# Tuning a minibinder against a putative Desulfovibrionaceae acetyltransferase

The target, a putative acetyltransferase: MNIEHGTQHDYEEIIKVWEASVRATHAFVPEEYIQELRALILNSALPAVDVYLIKDQADNIMGFMGISGEMLEMLFIAPEHFRKGLGKALTTYAVDTCGVTKVDVNEQNPEAHKFYLAQGFKVTRRSPTDGMGKPYPILHMERCR

The starting binder, 63 residues long: MEFRDLTPEEKVERFLEWMRERGVEVPEAMREPLREFFAEDHTPEQGLLLYLRNLPAHHYKFQ

The two are predicted to dock like this:
Amino acid sequence: MNIEHGTQHDYEEIIKVWEASVRATHAFVPEEYIQELRALILNSALPAVDVYLIKDQADNIMGFMGISGEMLEMLFIAPEHFRKGLGKALTTYAVDTCGVTKVDVNEQNPEAHKFYLAQGFKVTRRSPTDGMGKPYPILHMERCR
Amino acid sequence: MEFRDLTPEEKVERFLEWMRERGVEVPEAMREPLREFFAEDHTPEQGLLLYLRNLPAHHYKFQ
């Protein structure tokens, strides 16, 4: 597994990984929602973060993450590469090399919550509703360096 | 007038327009979190990242 810094030349492959991951993990997602987010991420979010890629031996992107300051803003794995330790490899690199100390997870996503607990993150604050005002609490997690 | 020179309340309004230009109507419930966020010297791009972190689809799964 090889982790490297991404550039704008990687964005088209990155957004395909993002789209595939979202379609595989969210039971029903309206097409217009996917397309709106796709454009927003491709044109605005990716340029605003430091991008890191995990690639296979054929130079295909298996997953990526986006970092802004100490915050892990995004992390997505291609569905065919789930459960191969790629999320742990990226998160370890984010903490050890990039200085990440913070991540936010939905309380109702217990797999992500458990994953970040196993990586040494701890909940430090809870927002009882998400930013939409819906009853989907956000857990703000931090890790000591 | 530059974004960083605006009050937090003005930054929220300018950010909401910036998001509309990108095809996104930010929910009313995000106004107060955004106002608090922009009370620190954050950019519109950082506001976008905050918005994305608050979406259900943004929370990844590890199976």
């Amino acid at each position: 597994m090889n982790i490297e810094h991404g550039t704008q030349h990687d964005y088209e492959e990155i957004i395909k990984v993002w789209e595939a991951s979202v379609r595989a993990t969210h039971a029903f997602v309206p097409e217009e929602y996917i397309q709106e987010l796709r454009a927003l991420i491709l044109n605005s979010a990716l340029p605003a973060v430091d991008v890191y890629l995990i690639k296979d031996q054929a130079d295909n992107i298996m997953g990526f993450m986006g970092i802004s300051g100490e915050m892990l803003e995004m992390l997505f794995i291609a569905p065919e590469h789930f459960r191969k330790g790629l999320g742990k490899a990226l998160t370890t690199y984010a903490v050890d090399t990039c200085g990440v100390t913070k991540v936010d997870v939905n309380e109702q996503n217990p797999e992500a919550h458990k994953f970040y607990l196993a990586q040494g993150f701890k909940v430090t604050r809870r927002s009882p509703t998400d930013g939409m005002g819906k009853p989907y609490p956000i857990l703000h997690m931090e890790r000591c360096r | 007038m530059e974004f960083r020179d605006l009050t937090p309340e003005e930054k929220v309004e300018r950010f909401l327009e910036w998001m509309r230009e990108r095809g996104v109507e930010v929910p009313e419930a995000m106004r107060e979190p955004l106002r608090e966020f922009f009370a620190e010297d954050h950019t519109p791009e950082q506001g976008l990242l905050l918005y994305l972190r608050n979406l259900p689809a943004h929370h990844y799964k590890f199976q």

The site includes a largely nonpolar helical stretch of the target (L37, L40, S44, A45, A48) and strands carrying acidic E73 and D104. The binder's helix 3 lays L48 and L49 against that stretch and pairs R53 with both acids. Its tail runs past target H26 and N106, setting binder F62 among target L75, F115 and Y116.

All structures and outcomes here come from comparing computer predictions, and none is measured. Mutations always refer to the binder, and each round starts from the best design so far.

## Round 1: P27M + M30L

This pair underperforms the starting design in silico and is dropped. M27 reaches target K134, where proline had no stable contact, while position 30 stays unengaged. The contacts don't explain the loss.

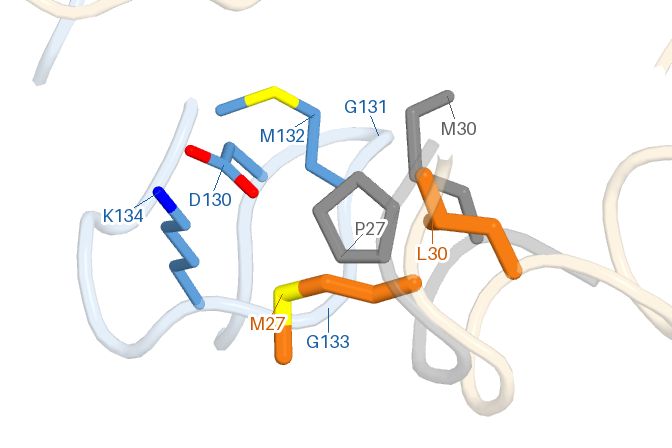
P27M and M30L near target D130 to K134, with old side chains gray, new ones orange and target residues blue. Only one of the repeated predictions is pictured each time, with dashes for its possible hydrogen bonds; some don't hold up in repeat predictions, and the text doesn't count them.

## Round 2: Y60I + K61Q + Q63W

The result is about level with the starting design, which stays. Three loosely attached positions gain partners: I60 meets target L75, F76 and I77, Q61 hydrogen-bonds to target N109, and W63 pairs backbones with target R83. Extra contacts evidently need not improve the prediction.

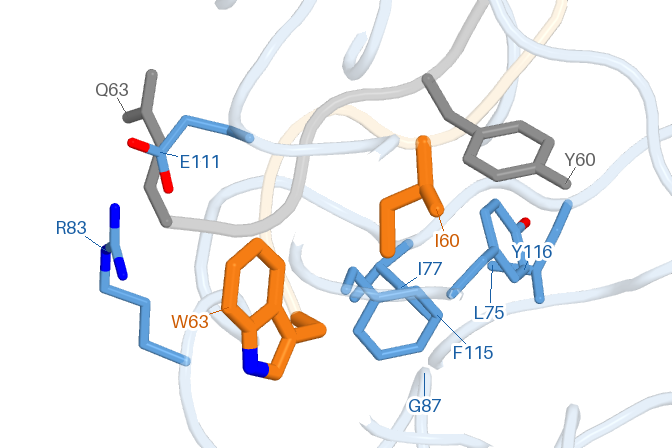
Y60I and Q63W with target L75, I77, R83 and E111.

## Round 3: L48I + F62L

The variant underperforms and is set aside. I48 keeps target L40 and S44 but loses A45, while L62 retains phenylalanine's partners. Branching closer to the backbone at 48, or less bulk at 62, may loosen the fit.

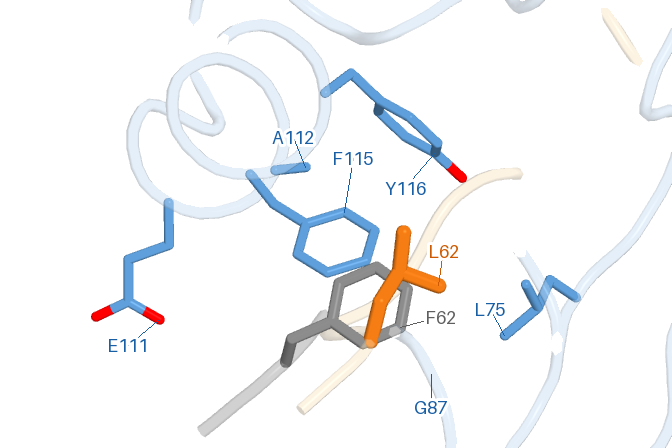
F62L among target L75, F115 and Y116.

## Round 4: Y51V + Y60H

These mutations underperform badly and are discarded. Y51 rested on target L40, and Y60 only grazed target N109. Valine is shorter and less suited to a helix, but the variant has no reliable placement to test that explanation.

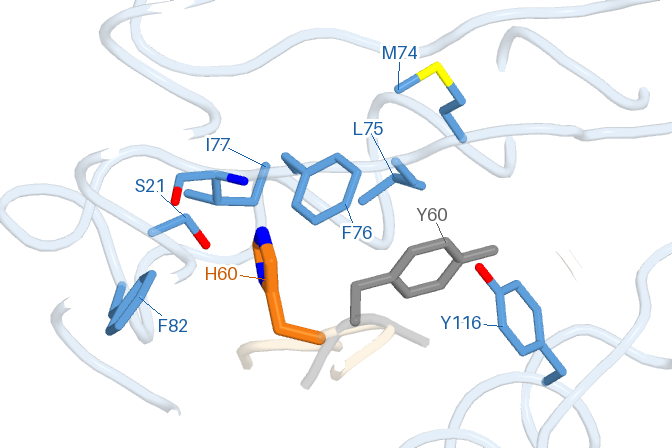
Y60H near target M74, L75 and F76.

## Round 5: E45N + L48D + L49K

This set also falls far behind the starting design, with no dependable binding pose. The original residues covered target L40, A45, A48 and V49. Putting charges in place of both leucines probably makes that nonpolar patch costly to bury.

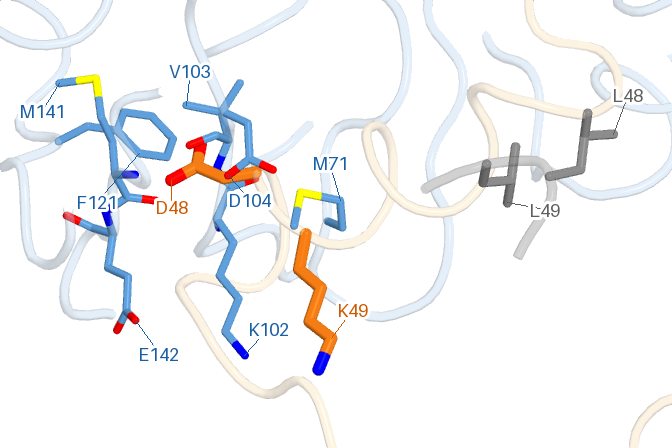
L48D and L49K, laid onto the earlier design's pose, with target M71, V103 and D104.

## Round 6: M30W + H58I + F62A

The trio underperforms by a wide margin and is rejected. The pose shifts, and I58 touches target H26, whereas histidine contacted target M74 and the E73 backbone. A62 gives up nearly all of phenylalanine's packing, and W30 finds no lasting partner. Either tail mutation could be responsible.

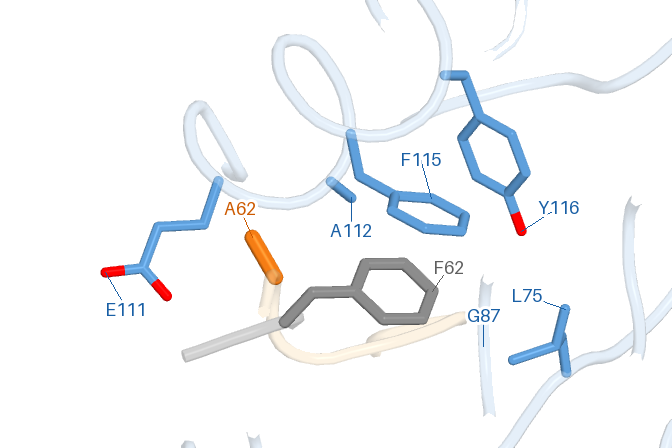
F62A beside target L75, F115 and Y116.

## Round 7: N54Y + A57D + H59L

This combination outperforms the starting design in silico and becomes the best design so far. Where N54 only brushed target I138, Y54 packs against target G131, I138 and H140, hydrogen-bonds to S127 and H140, and pairs backbones with G131.

As the binder shifts, positions 57 and 59 roughly trade neighborhoods. Residue 57 leaves target H26 and Y33 for N106 and N109, while residue 59 leaves target N106 for V29 and Y33. Aspartate beside amides and leucine beside nonpolar groups both make chemical sense, though no mutation can be credited alone.

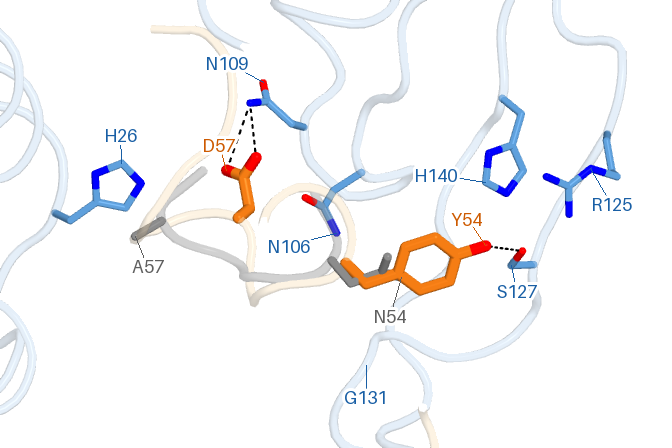
N54Y and A57D with target N106, N109, S127 and H140.

## Round 8: P27I + Q63L

Against the round 7 design, this pair underperforms and is not kept. Position 27 loses target M132 and position 63 loses target T25. In the shifted pose, binder R53 also stops packing against target M71 and E73, so the damage may be partly indirect.

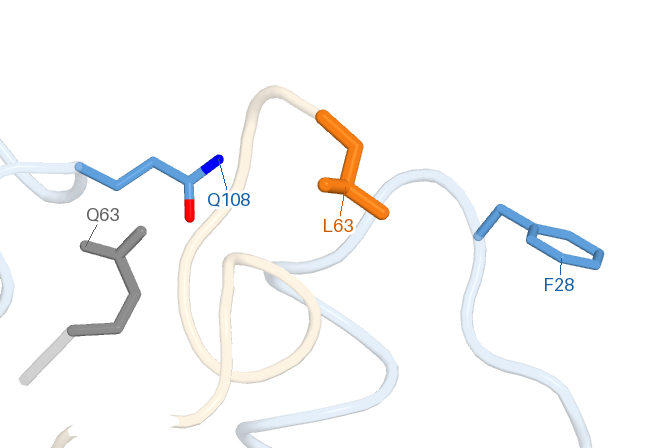
Q63L near target F28 and Q108, with the old binder laid onto the new pose.

## Round 9: L48I + L49M

These mutations underperform severely and are dropped. The leucines sat against target L40, S44, A45, V49 and E73, and the variant cannot be placed reliably. Both replacements are hydrophobic, which suggests that shape matters here too.

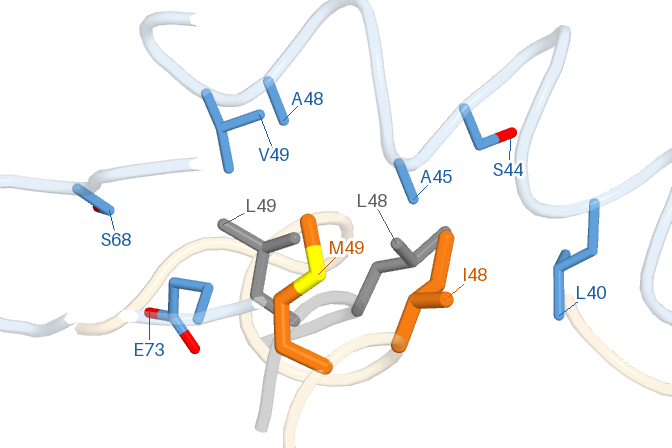
L48I and L49M with target L40, A45, V49 and E73.

## Round 10: Q46K + F62R

The pair outperforms the round 7 design and is carried forward. K46 turns a glancing contact with target S68 into a hydrogen bond. R62 exchanges packing against target L75, A112, F115 and Y116 for a hydrogen bond to the target E73 backbone, which binder Y60 gives up. Positive charge may suit this acidic region, but the two effects are not separated.

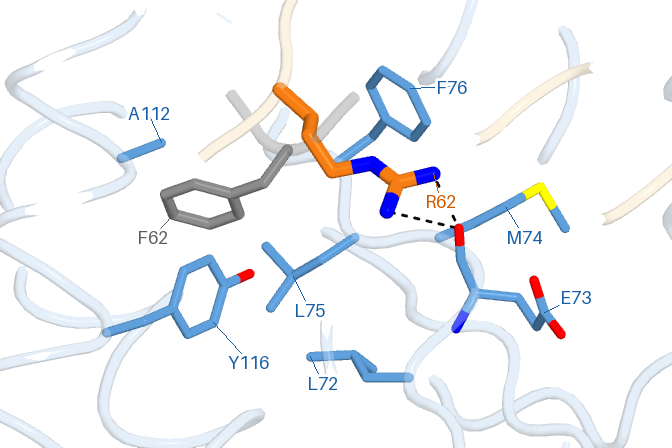
F62R with target L72, E73, L75 and Y116.

## Round 11: R4K + H58E + Y60R

This variant underperforms, so the round 10 design stays. R60 loses tyrosine's contact with target F76, and neither K4 nor E58 holds onto the target. The binder moves, costing Y54 its hydrogen bonds to target S127 and G131.

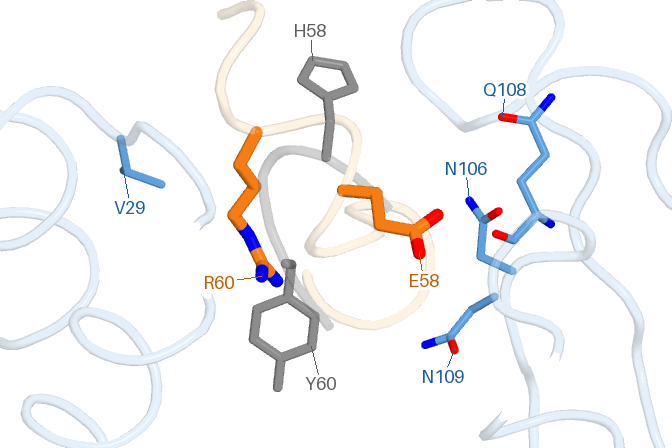
H58E and Y60R near target V29, N106 and N109, with the old binder laid onto the new pose.

## Round 12: H58E + Y60R

Without R4K, the pair still underperforms and is discarded. E58 now contacts target H26, but R60 again loses target F76, and binder D57 loses its hydrogen bond to target N109. The two tail mutations are enough to shift the pose and worsen the prediction.

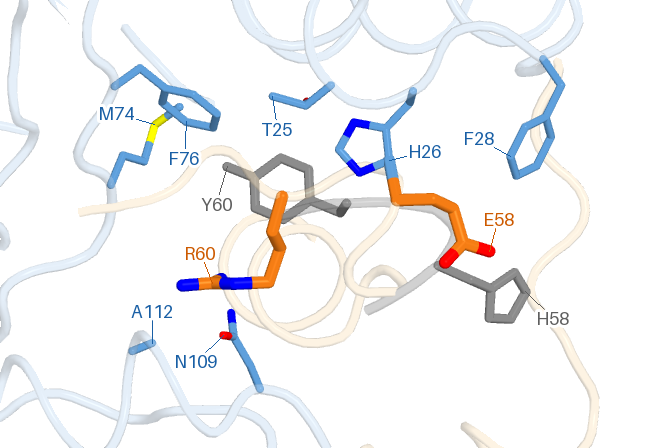
H58E and Y60R with target H26, F76 and N109.

## Round 13: L48P + Y60F

A large drop in silico rules this pair out, and no trustworthy pose emerges. Phenylalanine keeps a ring like the one that met target F76. Proline is the likelier culprit, since it can distort helix 3 where L48 meets target L40, S44 and A45.

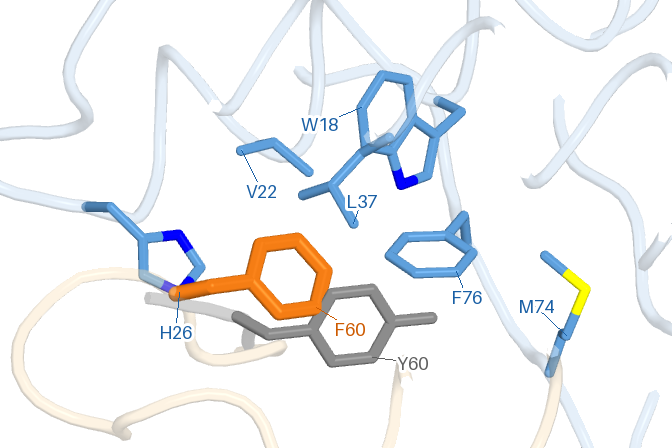
Y60F among target W18, M74 and F76.

## Round 14: Y54Q + D57E

The variant underperforms heavily and is rejected. Q54 holds target G131 but loses S127, I138 and H140. The longer E57 keeps target N106 but loses the hydrogen bonds to H26 and N109. Weakening both positions together may explain the size of the drop.

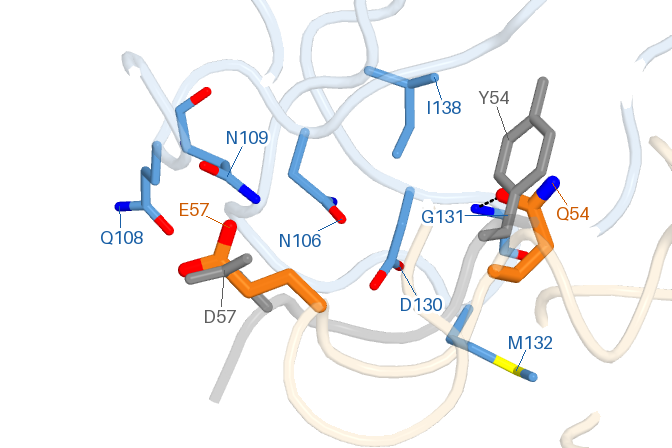
Y54Q and D57E with target N106, N109, G131 and I138.

## Round 15: E45K + L55K + L59F

These three trail the best design so far by a long way and are dropped. The original residues touched target A48, L37 and Y33, respectively. Lysine beside target L37 is a plausible mismatch, but the new pose is too uncertain to tell.

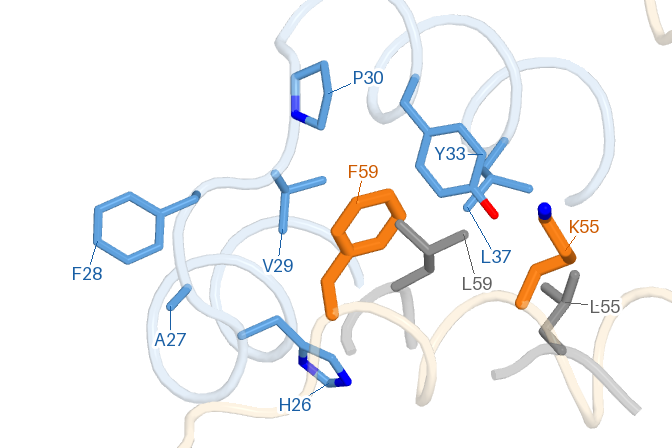
L55K and L59F near target V29, Y33 and L37.

## Round 16: A39E + H42D

This pair outperforms the round 10 design in silico and replaces it. Neither position has a stable target contact before or after, although binder W18 now meets target S44. An effect on the binder's own shape or charge is possible, but the contacts leave the cause open.

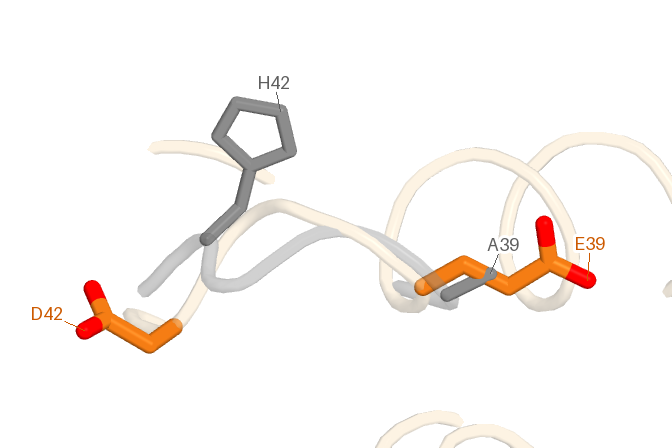
A39E and H42D, with no target residue close enough to draw.

## Round 17: W18Q + A29F

The mutations underperform sharply and are not retained. Binder W18 lay against target S44, and A29 skimmed the target's D130 to G133 loop. Losing tryptophan's bulk or crowding that loop could be why no convincing pose appears.

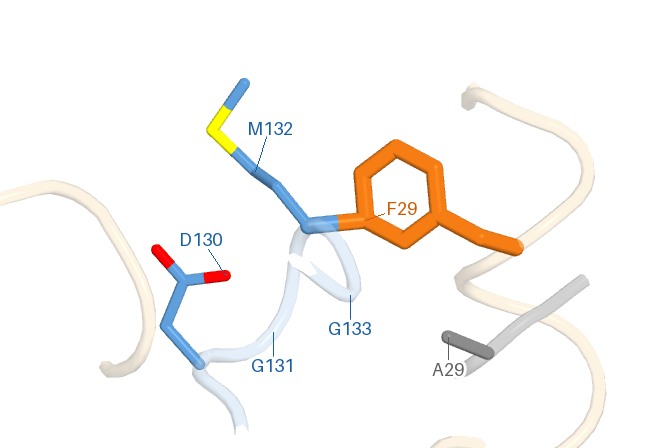
A29F beside target D130, G131, M132 and G133.

## Round 18: D57P + K61E + Q63R

This set greatly underperforms the round 16 design, which stays. The pose shifts, P57 lacks the hydrogen bonds to target H26 and N109, and E61 leaves target T25 and H26. R63 loses glutamine's hydrogen bonds to target S21, I77 and Y116, along with packing against L75 and F76. The tail appears to lose several anchors at once.

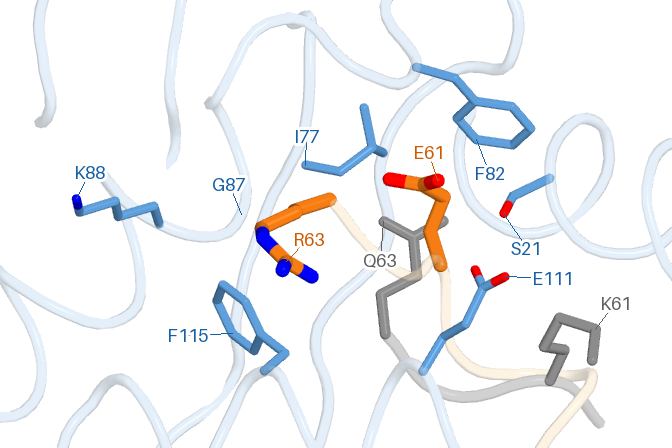
K61E and Q63R near target S21, I77, F82 and E111, with the old binder laid onto the new pose.

## Round 19: K46Q + Y54N + H58D

The variant roughly matches the best design so far and is not adopted. N54 keeps only the backbone pairing with target G131. Meanwhile, Q46 hydrogen-bonds to target S68, and D58 to target H26 and N109. These gains may offset the missing ring, so neither K46 nor Y54 looks indispensable.

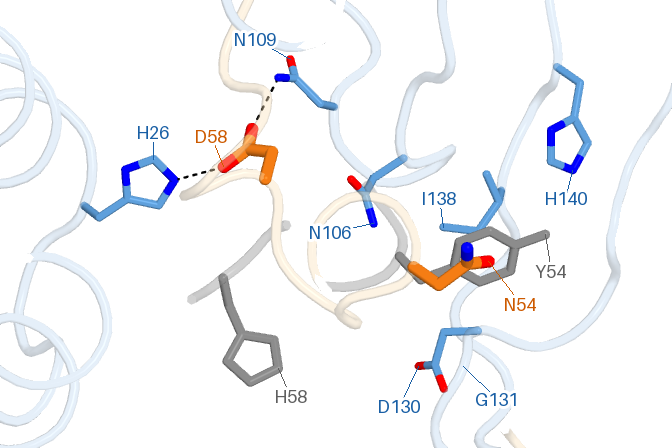
Y54N and H58D with target H26, N109, G131 and H140.

## The final design

The overall best comes from round 16. It carries A39E + H42D + Q46K + N54Y + A57D + H59L + F62R and far outperforms the starting design in silico, with a confidently predicted interface.

Its sequence: MEFRDLTPEEKVERFLEWMRERGVEVPEAMREPLREFFEEDDTPEKGLLLYLRYLPDHLYKRQ

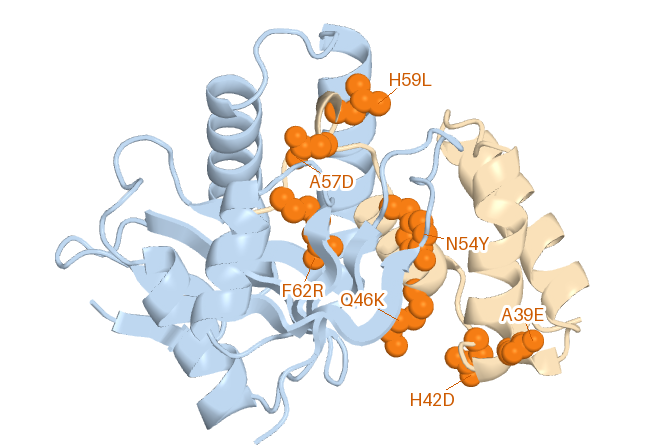
The final complex, with the target pale blue, the binder pale orange and side chains that differ from the start as orange spheres.

## What this target wants

On binder helix 3, the predictions favor leucines at 48 and 49 against the target's L40, A45 and V49 patch. Every variant that changes L48 underperforms, though always alongside other mutations. Binder R53 bridges target E73 and D104, but no substitute is tested. Tyrosine at 54 reaches target S127, I138 and H140, although asparagine is tolerated in one combination.

In the tail, the predictions favor hydrophobic or aromatic residues at 55, 59 and 60, facing target L37, Y33 and F76. Polar residues supply the hydrogen bonds: D57 to target N109, R62 to the target backbone at L72, E73 and D104, and Q63 to target S21 and I77. Away from the interface, E39 and D42 help as a pair.

The predictions argue against charges or proline in the leucine patch, replacing Y54 and D57 together, combining H58E with Y60R, and stripping several tail anchors at once.